Q: The target is a DUF86 domain-containing protein: MSDDCLYLIHILESIERIEDYTREGRDVFMNSPMAQDAVIRNFEIIGEAVKQIPVFLKEEHPDIPWRRIAGLRDVLIHQYMSVDLEAVWAITGEDLPEFKRAVAEILAGLQGR

The starting binder is a nanobody: QVQLVESGGGMVQPGGSLRLSCAASGFMFSLYGMSWVRRAPGKGPEWVSTINAITRETSYADSVKGRFTISRDNAKNTLYLQMNSLKPEDTALYYCATEEDPGSGLLEHWGQGTQVTVSS

Here is the predicted structure of the unmutated complex.
């Protein structure tokens, strides 16, 4: 089985960790530097893993903003003093579920052959 | 499918205020930098303001600095433009748009626009 499946699995695992770290809600997240750092680190991992996914798989899901997700890593590392925690929280609640479903669909497609 | 629907336009006297809204759907709004662009009668498009997705840093054209404020509410998938001290020169069709890449200045998806008319 290809390295592509490995990167997709790592993305799903990182998403699940973010879900765990945000399970107690916005107020807990906003008052927990530890949860904030853990969520941000996992977005960095996701961004790096997305860079390793072949273009042809990304092209099958053009509704996913692959470049912007990959770019999270660069912003979170190089501009961390400017990162808005409200923006980070919004991604966990508004966008992460749809991204998770897309990644799971790609992985299932690769494994079902 | 990406949808951007502007609202809040209308007729106002010079010195007045308006607040524009842009309702977004069909894409991961929180990951996109967003811009306002306007088109005055007989003129080409003029960039007005941009708000970054992650840092939420804002920028403005010189012609509107100090008078206009861009903001966003990611929980509601909505972009706003608060316009104060309006001038006849601000009369235009106002569009919201997504940035193609962060900081590129290129715009990818556009709404249909909302008309702002400033006249005595």
């Amino acid at each position: 089985m290809s390295d592509d499946c490995l990167y997709l699995i790592h993305i799903l695992e990182s998403i699940e960790r973010i879900e765990d770290y945000t399970r107690e809600g916005r107020d807990v997240f906003m008052n927990s530097p530890m949860a904030q750092d853990a969520v941000i680190r996992n977005f960095e991992i996701i961004g790096e893993a997305v860079k390793q996914i072949p273009v042809f798989l990304k092209e099958e899901h053009p509704d996913i903003p692959w470049r912007r997700i990959a770019g999270l890593r660069d912003v979170l590392i190089h501009q961390y003093m400017s990162v808005d925690l409200e923006a980070v929280w919004a991604i966990t609640g508004e966008d992460l579920p749809e991204f998770k479903r897309a990644v799971a669909e790609i992985l299932a497609g690769l494994q079902g052959r | 499918q990406v949808q951007l629907v502007e609202s809040g336009g209308g007729m106002v006297q010079p010195g007045g205020s308006l607040r524009l809204s842009c309702a977004a759907s069909g894409f991961m709004f929180s990951l996109y930098g967003m811009s306002w662009v306007r088109r005055a009668p007989g003129k080409g498009p003029e960039w007005v303001s941009t708000i970054n997705a992650i840092t939420r840093e804002t920028s403005y054209a010189d012609s509107v600095k100090g008078r206009f404020t861009i903001s966003r509410d990611n929980a509601k998938n909505t972009l706003y433009l608060q316009m104060n001290s309006l001038k006849p020169e601000d009369t235009a069709l106002y569009y919201c748009a997504t940035e193609e890449d962060p900081g590129s200045g290129l715009l990818e998806h556009w709404g249909q626009g909302t008309q702002v008319t400033v006249s005595s």

A: None of these binders has been made or tested, so all structures and binding outcomes are predictions.

Q: Numbering sequentially along each chain, what do the binder mutations M28V and E99Q do?

A: The variant ranks lower than the start, which remains the working design. M28 in CDR1 lies against target P65, D95, E98 and F99, while E99 in CDR3 makes a backbone hydrogen bond with target R68. The variant has no reliable pose. Valine may lack methionine's reach, but either mutation could be responsible.

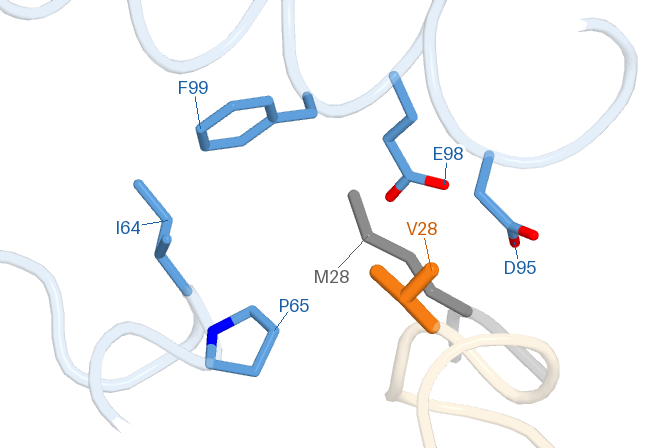
M28V, with the old side chain gray, the new one orange, and target P65, D95, E98 and F99 blue. These views use one predicted model apiece and draw its polar contacts as dashes; a bond that most other predictions lack is treated as absent in the text.

Q: What about I54L, in CDR2?

A: Predicted binding is about the same, so I54 stays. Both isomers touch target L72 and V75 and share a main-chain hydrogen bond with target D84. Leucine also reaches target L76, without evident benefit.

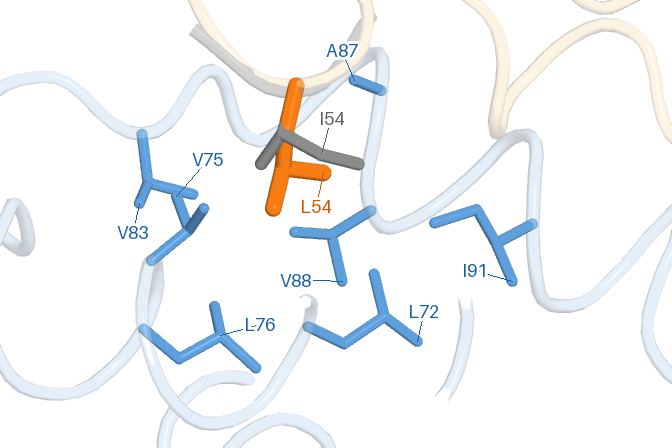
I54L beside target L72, V75 and L76.

Q: And S30E with T55P?

A: This variant comes out behind in the prediction and is dropped. Binder S30 hydrogen-bonds to target D95, and T55 rests on target S82, but their replacements cannot be placed with confidence. Glutamate might repel D95, or proline might distort CDR2.

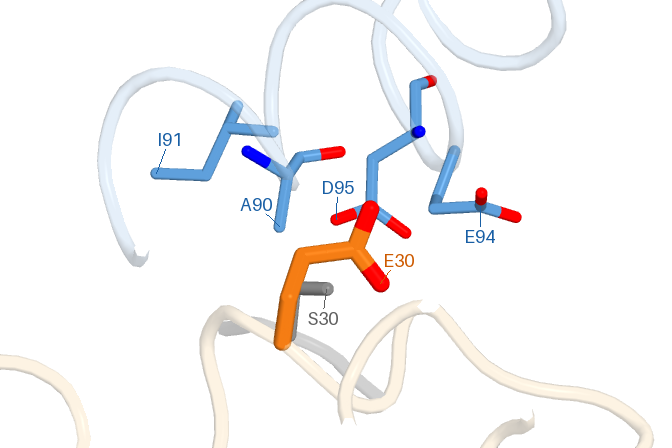
S30E overlaid on the earlier pose, near target A90, I91, E94 and D95.

Q: How does Y32Q fare?

A: It is less likely to bind, by the model, so Y32 stays. This CDR1 tyrosine lies against target P65 and R68, and the variant finds no convincing position. A flat aromatic ring probably offers proline and arginine a surface that flexible glutamine cannot.

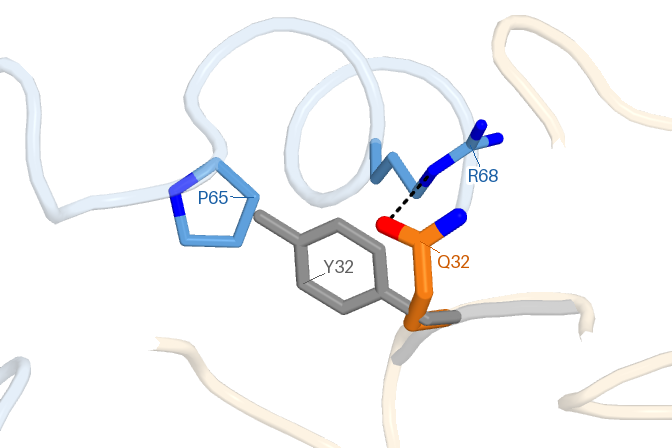
Y32Q next to target P65 and R68.

Q: What happens with T55V?

A: Predicted binding is far stronger, and this becomes the working design. Replacing threonine's hydroxyl with a methyl keeps the contact with target S82 and adds target Q79. Next door, binder R56 gives up its salt bridge to target D84 and gains hydrogen bonds to the target backbone at M81, S82 and V83. A nonpolar side chain of the same shape seems to let CDR2 settle against this stretch.

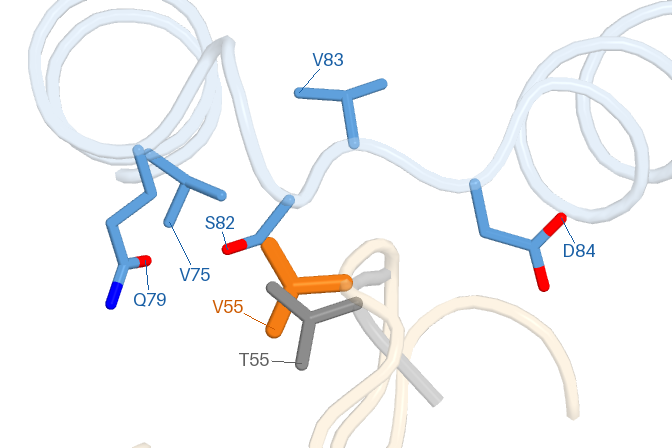
T55V among target V75, Q79, S82 and D84.

Q: What do L31H and E99Y do together?

A: The variant ranks far lower and is set aside. In the working design, L31 of CDR1 nestles against target I69 and I91, and binder E99 has its backbone hydrogen bond with target R68. No dependable pose remains. Histidine may be too polar for those isoleucines, though the bulky tyrosine could also matter.

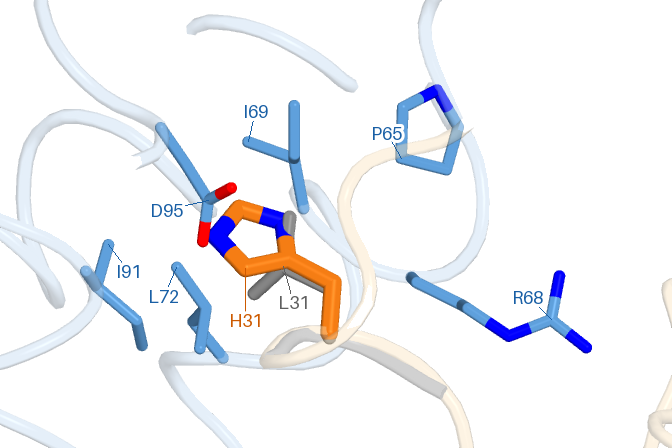
L31H superimposed on the earlier pose, with target R68, I69 and I91.

Q: And L31G with E100L?

A: Predicted affinity is much lower, so neither is kept. Glycine removes the side chain that meets target I69 and I91, while leucine removes an acid from CDR3, where E100 makes a backbone hydrogen bond with target R68. Either loss is a plausible cause, and the new contacts are uncertain.

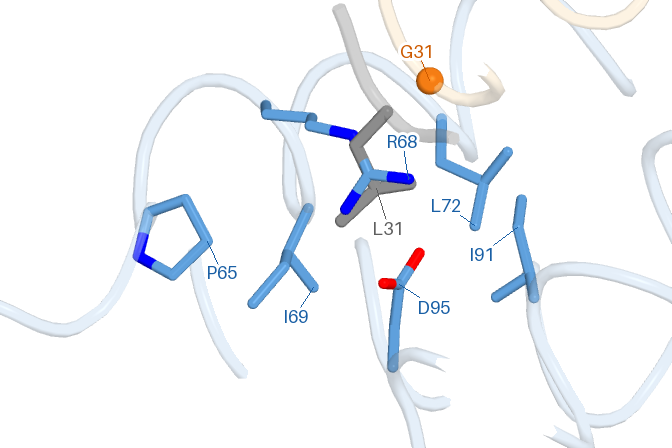
L31G near target I69, L72 and I91.

Q: What if M28L is combined with I54L?

A: That pair comes out far behind in the prediction and is discarded. Binder M28 spans target P65, D95, E98 and F99, and I54 now meets target L72, V75 and I91, but the variant has no clear placement. Because I54L alone makes little difference in the starting design, suspicion falls on the branched leucine at 28, though no variant isolates it.

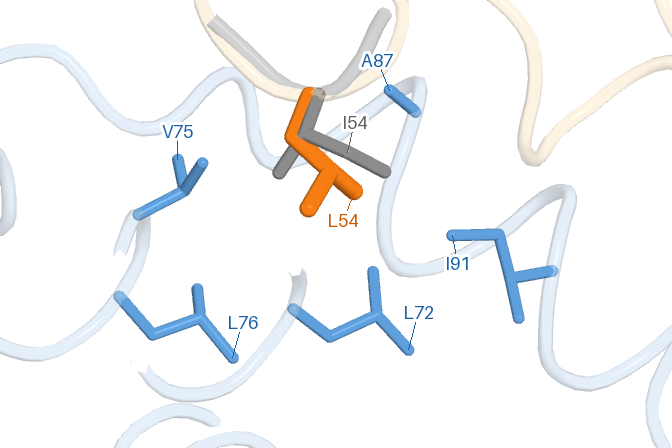
I54L with target L72, V75, L76 and I91.

Q: How about V55K?

A: It is far less likely to bind, by the model, and V55 stays. Valine fits against target Q79 and S82, whereas lysine yields no trustworthy pose. A long, charged side chain probably cannot be accommodated there.

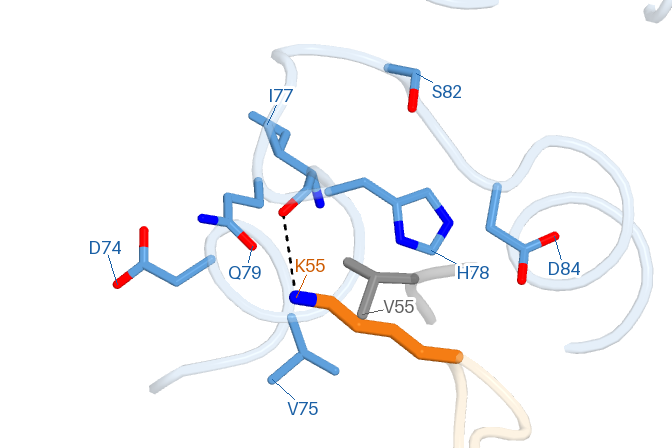
V55K near target V75, Q79, S82 and D84.

Q: What comes of E100D and P102A, both in CDR3?

A: The variant ranks higher, and both mutations join the working design. D100 keeps the backbone hydrogen bond with target R68. Position 102 stays peripheral, grazing target R67 instead of R68. Binder E99 trades its backbone hydrogen bond with R68 for a salt bridge, while binder D101 loses its salt bridge to R67 and M28 loses touch with target F99. The loop may now present E99 more favorably, but neither mutation can take the credit alone.

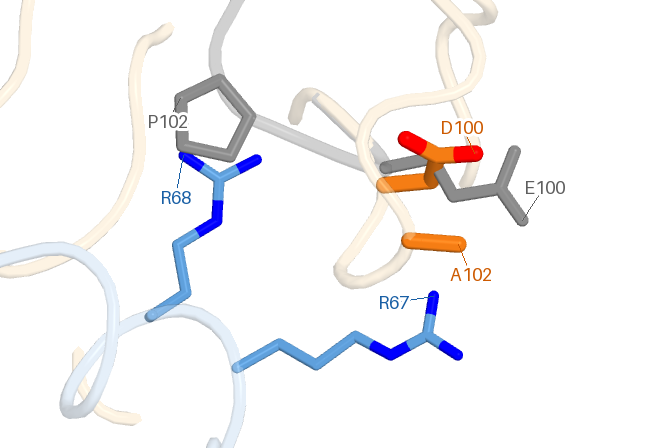
E100D and P102A beside target R67 and R68.

Q: What does V55Y do?

A: Predicted binding is far weaker, so valine is retained. Its contacts with target Q79 and S82 give way to an unresolved arrangement. Tyrosine's ring is probably too large for a site that seems to prefer something compact and nonpolar.

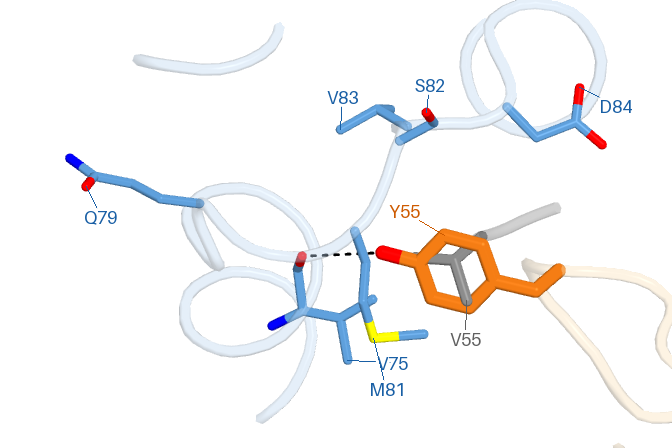
V55Y among target Q79, M81, S82 and D84.

Q: And M28F?

A: It comes out roughly level in the prediction, and M28 stays. Phenylalanine keeps the contacts with target P65, D95 and E98 and adds I64, while binder L31 picks up target R68. The ring appears to be an adequate substitute, but extra contacts need not improve a design.

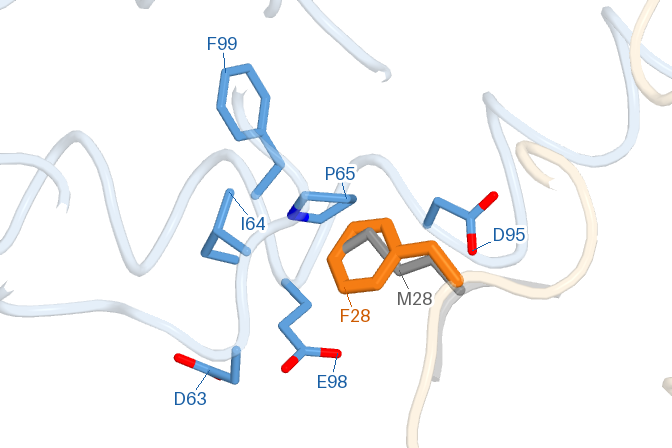
M28F against target I64, P65, D95 and E98.

Q: What about M28R with A102E?

A: This variant ranks much lower and is not carried forward. Binder M28 lies along target P65, D95 and E98, and A102 only brushes target R67. Each new residue might seem to complement a nearby charge, yet no credible pose emerges. Position 28 may need nonpolar packing more than charge pairing, although A102E could contribute.

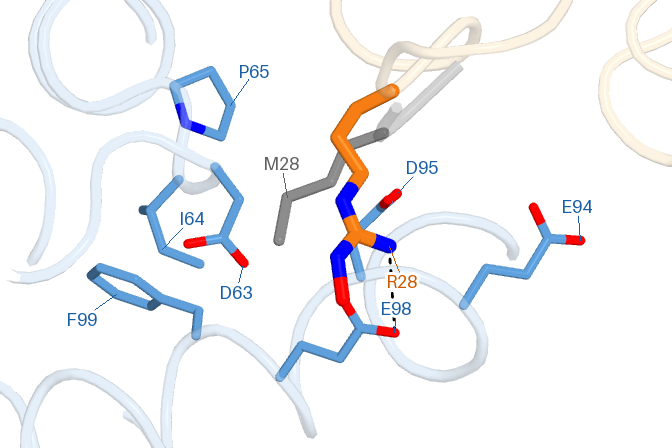
M28R near target P65, D95 and E98.

Q: How does R56H, in CDR2, fare?

A: Predicted affinity is far lower, so R56 remains. Arginine hydrogen-bonds to the backbone of target M81 and V83, pairs its main chain with S82, and leans on D84. Histidine instead hydrogen-bonds to D84 and touches D84 and A87. Losing the bonds to the target backbone is the likely cost, and renewed contact between binder M28 and target F99 does not make up for it.

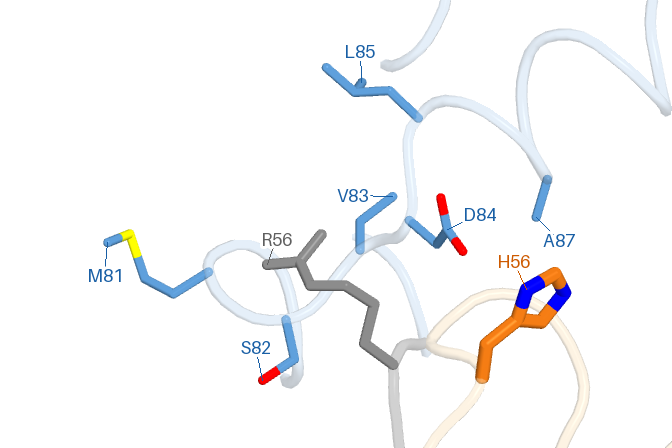
R56H with target M81, S82, V83, D84 and A87.

Q: What happens with S30T?

A: It comes out ahead in the prediction and enters the working design. Serine by now only skims target A90, I91 and D95, whereas threonine sits against A87 and I91. Its added methyl probably fills a little space along this nonpolar helix surface.

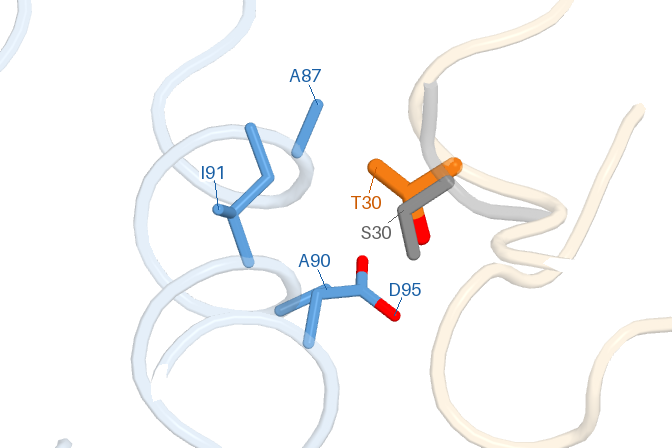
S30T beside target A87, A90, I91 and D95.

Q: And L31E with E99Q?

A: By the model, the variant is much less likely to bind, and it is dropped. Binder L31 touches target I91 and makes a backbone hydrogen bond with target R68, while E99 lies against R68 in a salt bridge. The new geometry is uncertain, but one mutation puts a charge by a nonpolar surface and the other removes the charge that bridge needs. Either could hurt.

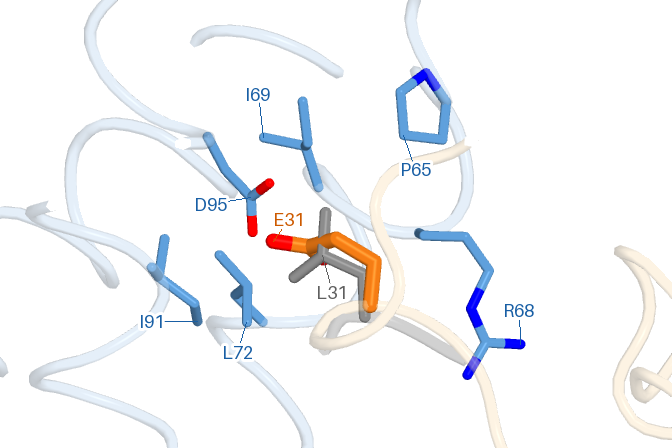
L31E laid over the earlier pose, with target R68, I69 and I91.

Q: Which design is best overall?

A: The one carrying S30T, T55V, E100D and P102A ranks far higher than the start and has a confidently predicted interface. Its sequence is: QVQLVESGGGMVQPGGSLRLSCAASGFMFTLYGMSWVRRAPGKGPEWVSTINAIVRETSYADSVKGRFTISRDNAKNTLYLQMNSLKPEDTALYYCATEDDAGSGLLEHWGQGTQVTVSS

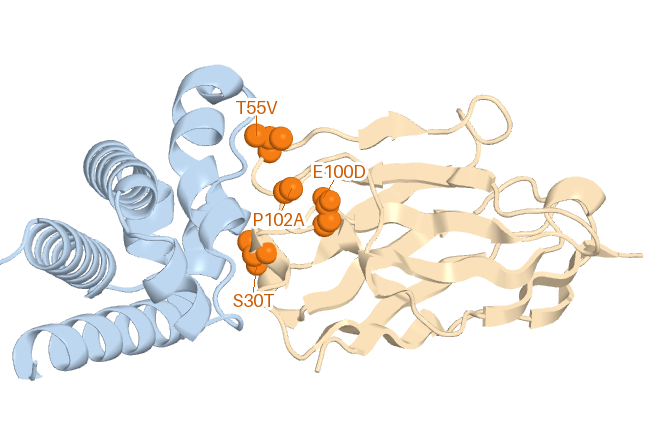
The final complex, with the target pale blue, the binder pale orange, and side chains that differ from the start as orange spheres.

Q: What does this target want from a binder?

A: In CDR2, the predictions favor an aliphatic residue at 54 against target L72 and V75, compact, nonpolar valine at 55 against Q79 and S82, and arginine at 56 bonding to the target backbone at S82 and V83.

In CDR1, they favor methionine or phenylalanine at 28 beside target P65, D95 and E98, threonine at 30 against A87 and I91, and tyrosine at 32 against P65 and R68. Leucine at 31, on target I91, also seems worth keeping. In CDR3, they favor acids around target R68, with E99 forming the salt bridge and D100, introduced together with A102, making a backbone hydrogen bond.

The predictions argue against lysine or tyrosine at 55, histidine at 56 and glutamine at 32. Replacing L31 or E99, or putting valine, leucine or arginine at 28, glutamate at 30 or proline at 55, also looks unfavorable, though that evidence comes only from paired mutations.